# Mutational analysis of a nanobody against the RWD domain of RWD domain-containing protein 1

The target is the RWD domain of mouse RWD domain-containing protein 1.

Target sequence: NELEALESIYPDSFTVLSESPPSFTITVTSEAGENDETVQTTLKFTYSEKYPDETPLYEIFSQENLEDNDVSDILKLLALQAEENLGMVMIFTLVTAVQEKLNEI

Starting nanobody, numbered sequentially along the chain: EVKLVESGGGLVQPGGSLRLSCAASGGDSDVLRMGWYRQTPGKQRDLVADIYASGKTRYGDSVKGRFTISRDNTKNTVYLQMNSLKPEDTAVYYCARLDVKPKGRSVELERYWGQGTQVTVSS

Predicted starting complex, target first:
Amino acid sequence: NELEALESIYPDSFTVLSESPPSFTITVTSEAGENDETVQTTLKFTYSEKYPDETPLYEIFSQENLEDNDVSDILKLLALQAEENLGMVMIFTLVTAVQEKLNEI
Amino acid sequence: EVKLVESGGGLVQPGGSLRLSCAASGGDSDVLRMGWYRQTPGKQRDLVADIYASGKTRYGDSVKGRFTISRDNTKNTVYLQMNSLKPEDTAVYYCARLDVKPKGRSVELERYWGQGTQVTVSS
């Protein structure tokens, strides 16, 4: 199932918060730049009742080195990606999109 | 406040074509997608076509290859070109728009509908 896959993909950054409904966090850190600086966000996901035919609930659980505009951009990215992926399990896709966004900051 | 105004519906013979337009005004939220749904009496609204902010599109199975969604350069108007119309396409067609508004560390999604335009395909 998707949760088992996520735990395997993100063994150090995946944390379960609840089993009913399934709720968990995944921490995403940018690749280090030339100055060894990184940005980081912890994404919280909660499965909706009809997931993946409905989007999951998502939010920024915590962050480091991100400005308010960056947080807003990440949330809009999550919204767009989730809507485009309805019908398929999507957490890996969502986290990958955020990883790419963080690497561009 | 978002307002959606549909136009272009009407009566057409089988095999004919129609072009629907939906003009959006108002609102200050970011648009995730706009599109068209249709409804016959006694049934739920069914997806016809959506266009996402990214430009990606999707279609209901029964209209693929016959209908095309597009939008103008301002992204405030979407169009539905309906070709090879069949009696089964008879329905009220609703313009729909889904917006996102960031709220702190989460989002609020807002769904807007137009009043609908009737499309009737009949000999």
């Amino acid at each position: 199932n998707e949760l088992e896959a996520l735990e395997s993909i993100y063994p150090d950054s995946f944390t379960v918060l609840s089993e009913s409904p399934p709720s968990f966090t995944i921490t995403v850190t940018s690749e280090a730049g030339e100055n060894d600086e990184t940005v980081q966000t912890t994404l919280k996901f909660t499965y909706s009742e009809k997931y993946p035919d409905e989007t999951p609930l998502y939010e920024i659980f915590s962050q480091e080195n991100l400005e308010d505009n960056d947080v807003s951009d990440i949330l809009k990215l999550l919204a767009l990606q989730a809507e485009e992926n309805l019908g398929m399990v999507m957490i890996f896709t969502l986290v990958t999109a955020v990883q790419e966004k963080l690497n561009e900051i | 406040e978002v307002k959606l105004v549909e136009s272009g519906g009407g009566l057409v013979q089988p095999g004919g074509s129609l072009r629907l337009s939906c003009a959006a005004s108002g609102g200050d939220s970011d648009v995730l997608r706009m599109g068209w749904y249709r409804q016959t009496p006694g049934k739920q609204r069914d997806l016809v076509a959506d266009i996402y902010a990214s430009g990606k599109t999707r279609y209901g199975d029964s209209v693929k290859g016959r209908f095309t969604i597009s939008r103008d350069n301002t992204k405030n108007t979407v169009y539905l070109q309906m070709n090879s119309l069949k009696p089964e396409d008879t329905a009220v067609y609703y313009c729909a728009r889904l917006d996102v508004k960031p709220k702190g560390r989460s989002v609020e999604l807002e769904r807007y509908w137009g009043q609908g335009t009737q499309v009737t395909v009949s000999s």

All structures and binding effects described here are computational predictions that only experiments could confirm.

## Trial 1: S54L and P102T

In the starting nanobody, which is the first reference, S54 in CDR2 hydrogen-bonds to target E84, and P102 in CDR3 rests on target S72 and K76. Together, S54L and P102T are predicted to be severely damaging, and both are discarded. The mutant cannot be placed reliably on the target. Leucine cannot form serine's side-chain hydrogen bond, and threonine may loosen a loop that proline restrains, so either mutation could be responsible.

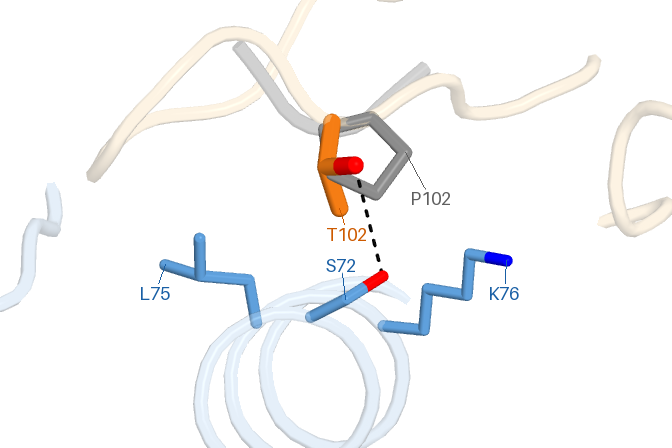
P102T beside target S72, L75 and K76, with the old side chain in gray, the new one in orange and target residues in blue. In every panel, a dashed line is a polar contact in that particular model; the description keeps to bonds found in a majority of the models.

## Trial 2: D30T and Y52K

D30T replaces a CDR1 aspartate that forms a salt bridge with target K76. Y52K replaces a CDR2 tyrosine that covers target L80, E83 and E84 and hydrogen-bonds to the E83 backbone. The pair is predicted to be tolerated, without gain, so the reference stands. T30 touches target L80, while K52 keeps only the contacts with E83. Elsewhere, nanobody L32 replaces L98 against target E83, P102 reaches target L75, and R105 hydrogen-bonds to target Q63. These gains may offset the losses.

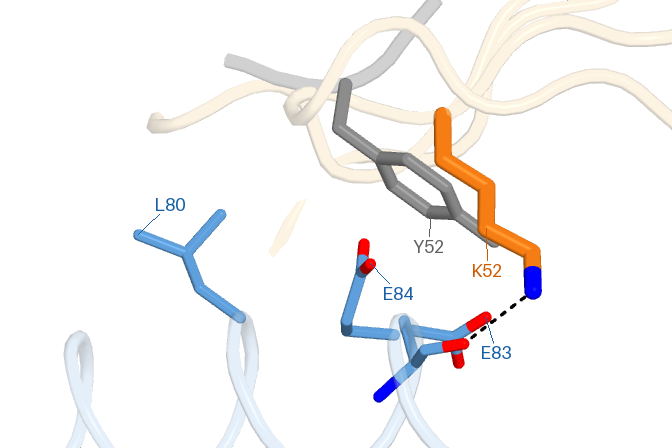
Y52K with target L80, E83 and E84.

## Trial 3: R33K and V107I

R33 in CDR1 forms a salt bridge with target E83, and V107 in CDR3 sits against target Y58 and L75. The combination of R33K and V107I is expected to hurt and is not kept. Both new side chains retain their predecessors' partners. Nanobody L32 gains contact with target E83, while R105 loses a hydrogen bond to the backbone of target F61. These small shifts do not clearly explain the decline.

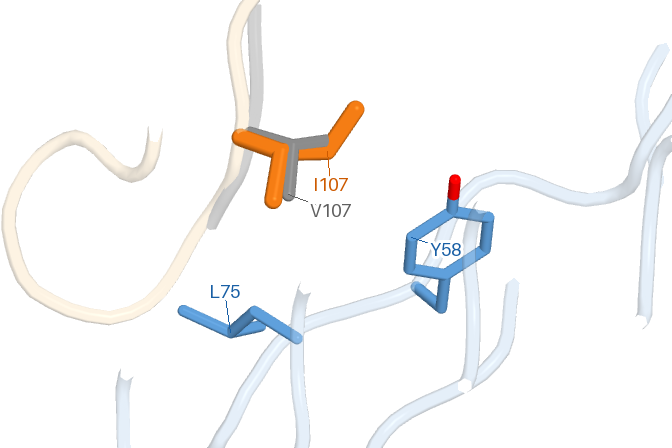
V107I with target Y58 and L75.

## Trial 4: A53F and R105F

A53F enlarges a CDR2 residue that only grazes target L80. R105F replaces a CDR3 arginine that lies against target I60, shares a backbone-to-backbone hydrogen bond with it, and also bonds to the backbone of target F61. The mutations are expected neither to help nor to hurt, and neither is retained. F53 now packs against target L80. F105 keeps both interactions with I60 and reaches target V71, but lacks the bond to F61. The backbone pairing thus appears not to require arginine.

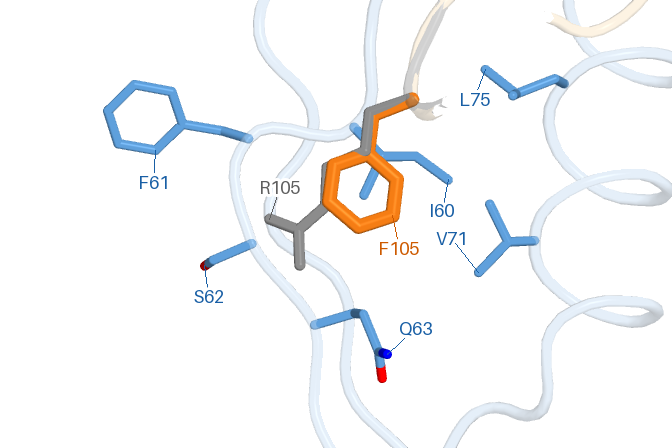
R105F among target I60, F61, Q63, V71 and L75.

## Trial 5: V107I

V107I alone adds one carbon to the CDR3 valine that contacts target Y58 and L75. It is predicted to be highly damaging, and valine stays. No dependable model of the complex emerges. The space beside Y58 and L75 may be too tight to accept isoleucine easily. This implicates V107I in the decline in trial 3, although why the penalty is milder alongside R33K is unclear.

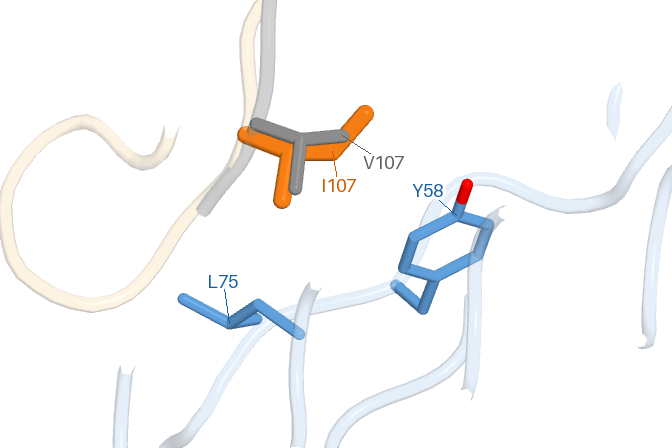
The V107I site, next to target Y58 and L75.

## Trial 6: R105L

R105L puts leucine in place of the CDR3 arginine that engages target I60 and the backbone of F61. This mutation is expected to help, and the mutant becomes the reference. L105 preserves the backbone pairing and packing with I60, while the bond to F61 disappears. No new contact accounts for the gain. Plausibly, a compact nonpolar side chain suits the hydrophobic I60 better than a flexible, charged one that is costly to withdraw from water.

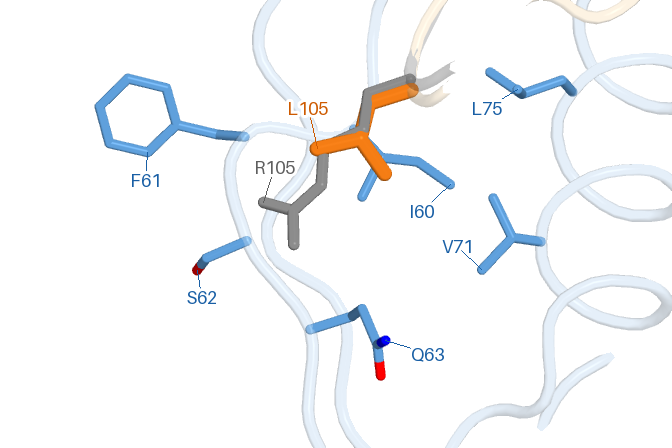
R105L among target I60, F61, Q63, V71 and L75.

## Trial 7: G104I and V107R

Within CDR3, G104 brushes target V71 and L75, and V107 rests on target Y58 and L75. Introducing G104I and V107R is expected to hurt greatly, so the reference is unchanged. The modelled complex is too uncertain to assign contacts. Arginine brings bulk and charge to a site that seems to resist even isoleucine, but losing glycine may also deny the loop a shape it needs.

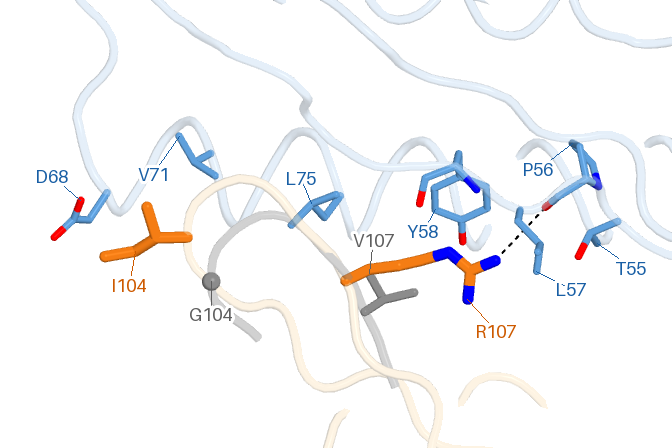
G104I and V107R with nearby target residues, including Y58, D68, V71 and L75.

## Trial 8: Y52F and A53S

Y52F removes a hydroxyl from CDR2, and A53S adds one at the next position. In the reference, Y52 contacts target E83 and E84 and hydrogen-bonds to the E83 backbone, while A53 scarcely reaches target L80. The pair is predicted to be advantageous and joins R105L in the reference. F52 gives up the hydrogen bond but lies across L80 as well as E83 and E84, whereas S53 remains marginal. A better-seated ring is a likely explanation, though neither mutation is tested alone.

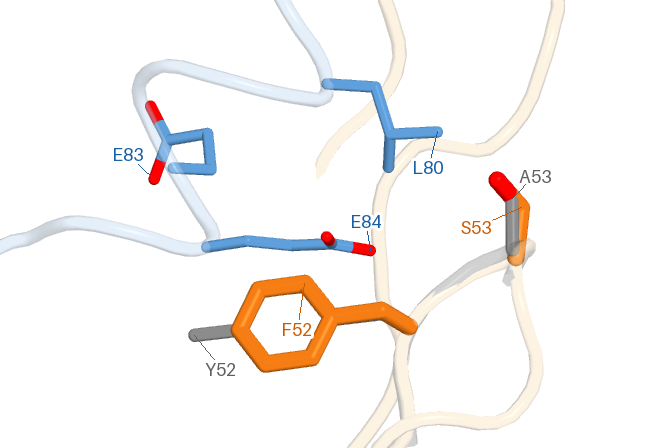
Y52F and A53S with target L80, E83 and E84.

## Trial 9: P102V and E110T

P102V alters the CDR3 proline that touches target S72 and K76, and E110T replaces a glutamate in the same loop that has no lasting target contact. Together they are expected to help, and both enter the reference. V102 keeps proline's partners and adds target L75, while T110 forms no persistent contact. Extra hydrophobic packing may underlie the gain, but removing the charge at position 110 could also contribute.

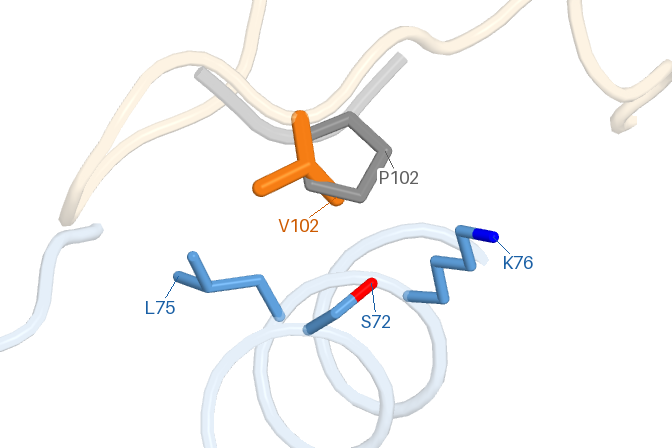
P102V with target S72, L75 and K76.

## Trial 10: V31T and S106T

V31 in CDR1 has no stable partner on the target, and S106 in CDR3 lightly touches target Y58, E59 and L75. V31T and S106T are predicted to be tolerated but bring no advantage, and they are set aside. T31 remains without a steady contact, while T106 hydrogen-bonds to the backbone of target Y58. Nanobody K56 trades its packing against target E84 for a salt bridge. The new polar interactions may do little more than replace bonds to water.

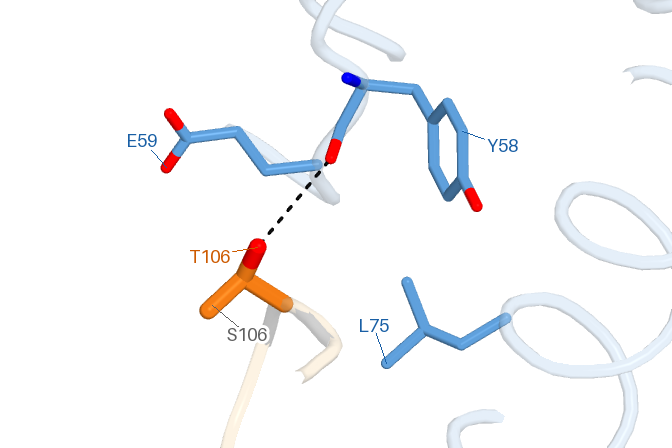
S106T with target Y58, E59 and L75.

## Trial 11: V102S and V107F

V102S and V107F change two CDR3 valines that share target L75, with V102 also touching target S72 and K76, and V107 target Y58. The pair is predicted to be strongly damaging, and both valines stay. The mutant has no well-defined position on the target. Serine offers less nonpolar surface, and phenylalanine may overfill the site at position 107. Crowding would fit every replacement tried there, though V102S may add to the harm.

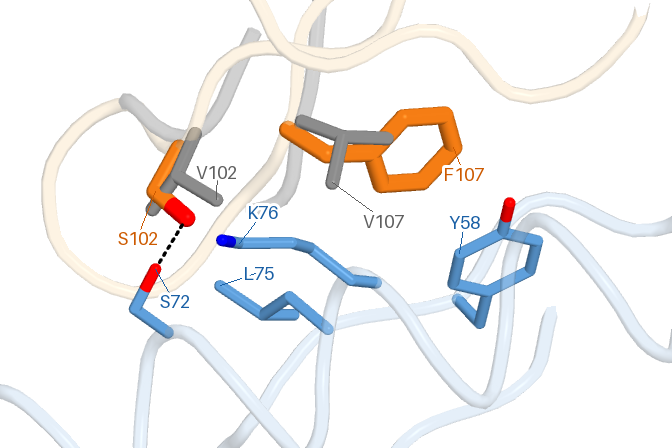
V102S and V107F with target Y58, S72, L75 and K76.

## Trial 12: R58N and S106T

R58N shortens a CDR2 arginine that just reaches target L86, and S106T again modifies the serine skimming target Y58, E59 and L75. The predicted effect is neutral, leaving the reference in place. Nanobody N58 has no consistent target contact, and T106 again bonds to the backbone of target Y58. Both positions seem to matter little, unless their effects cancel.

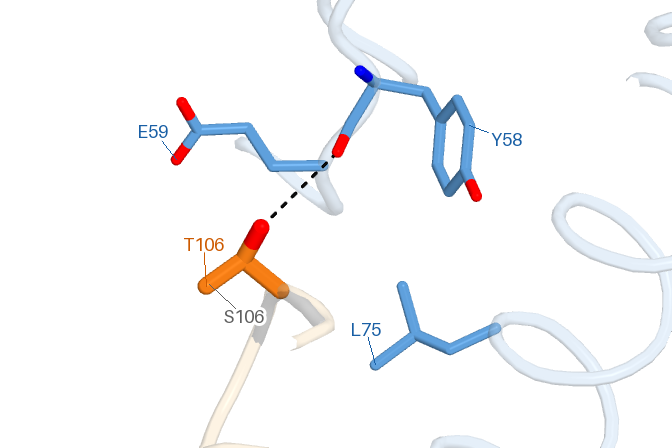
The S106T site, next to target Y58, E59 and L75.

## Trial 13: V102P and L105Y

V102P restores proline where CDR3 meets target S72, L75 and K76, and L105Y replaces the leucine paired with target I60. This combination is predicted to be tolerated but no better than the reference, and it is not adopted. P102 loses the L75 contact. Y105 keeps both I60 interactions, touches target V71 and hydrogen-bonds to target Q63, while nanobody L32 gains contact with target E83. These additions may compensate for reduced packing at position 102.

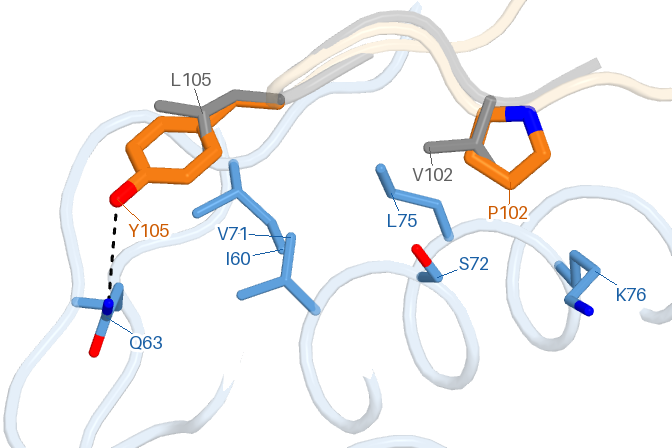
V102P and L105Y with target I60, Q63, V71, S72, L75 and K76.

## Trial 14: S106T

On its own, S106T adds a methyl group to the CDR3 serine at the edge of target Y58, E59 and L75. It is expected to make no appreciable difference, so serine remains. T106 only grazes the same residues, without the hydrogen bond seen earlier, and nanobody K56 again exchanges packing for a salt bridge with target E84. The threonine's hydrogen bond therefore seems inconsistent and of little value.

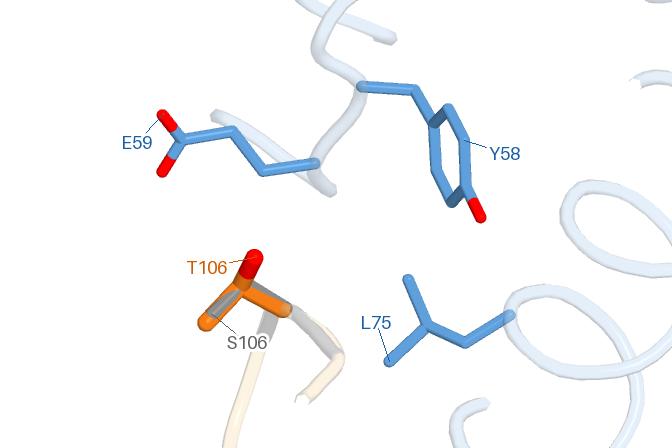
S106T beside target Y58, E59 and L75.

## The final design and the target's preferences

The best design is the reference established in trial 9, carrying Y52F, A53S, P102V, R105L and E110T. Together these mutations are predicted to be highly advantageous relative to the starting nanobody, and the interface is modelled with confidence.

Final sequence: EVKLVESGGGLVQPGGSLRLSCAASGGDSDVLRMGWYRQTPGKQRDLVADIFSSGKTRYGDSVKGRFTISRDNTKNTVYLQMNSLKPEDTAVYYCARLDVKVKGLSVELTRYWGQGTQVTVSS

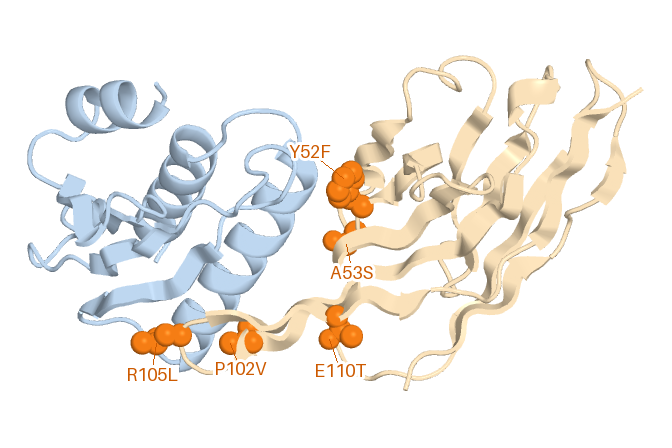
The final complex, with the target in pale blue, the nanobody in pale orange and side chains that differ from the start as orange spheres.

The predictions favor compact hydrophobic side chains where CDR3 spans the target's strand and helix. Leucine at nanobody position 105 packs against target I60 while their backbones pair, and aromatic residues there are tolerated in the combinations tried. Valines at positions 102 and 107 share target L75, with V107 also meeting target Y58.

Farther along the helix, nanobody L32 and V100 cover target A79, and L98 touches target E83. Phenylalanine at position 52, favored together with S53, lies over target L80, E83 and E84. Polar partners surround this packing: nanobody D30 and R33 form salt bridges with target K76 and E83, respectively, and S54 hydrogen-bonds to target E84. No trial isolates their individual contributions.

The predictions argue most clearly against enlarging nanobody V107, since every design with isoleucine, arginine or phenylalanine there fares worse. They also disfavor S54L combined with P102T. Overall, they favor well-fitted nonpolar contact on this surface over additional hydrogen bonds at its edge.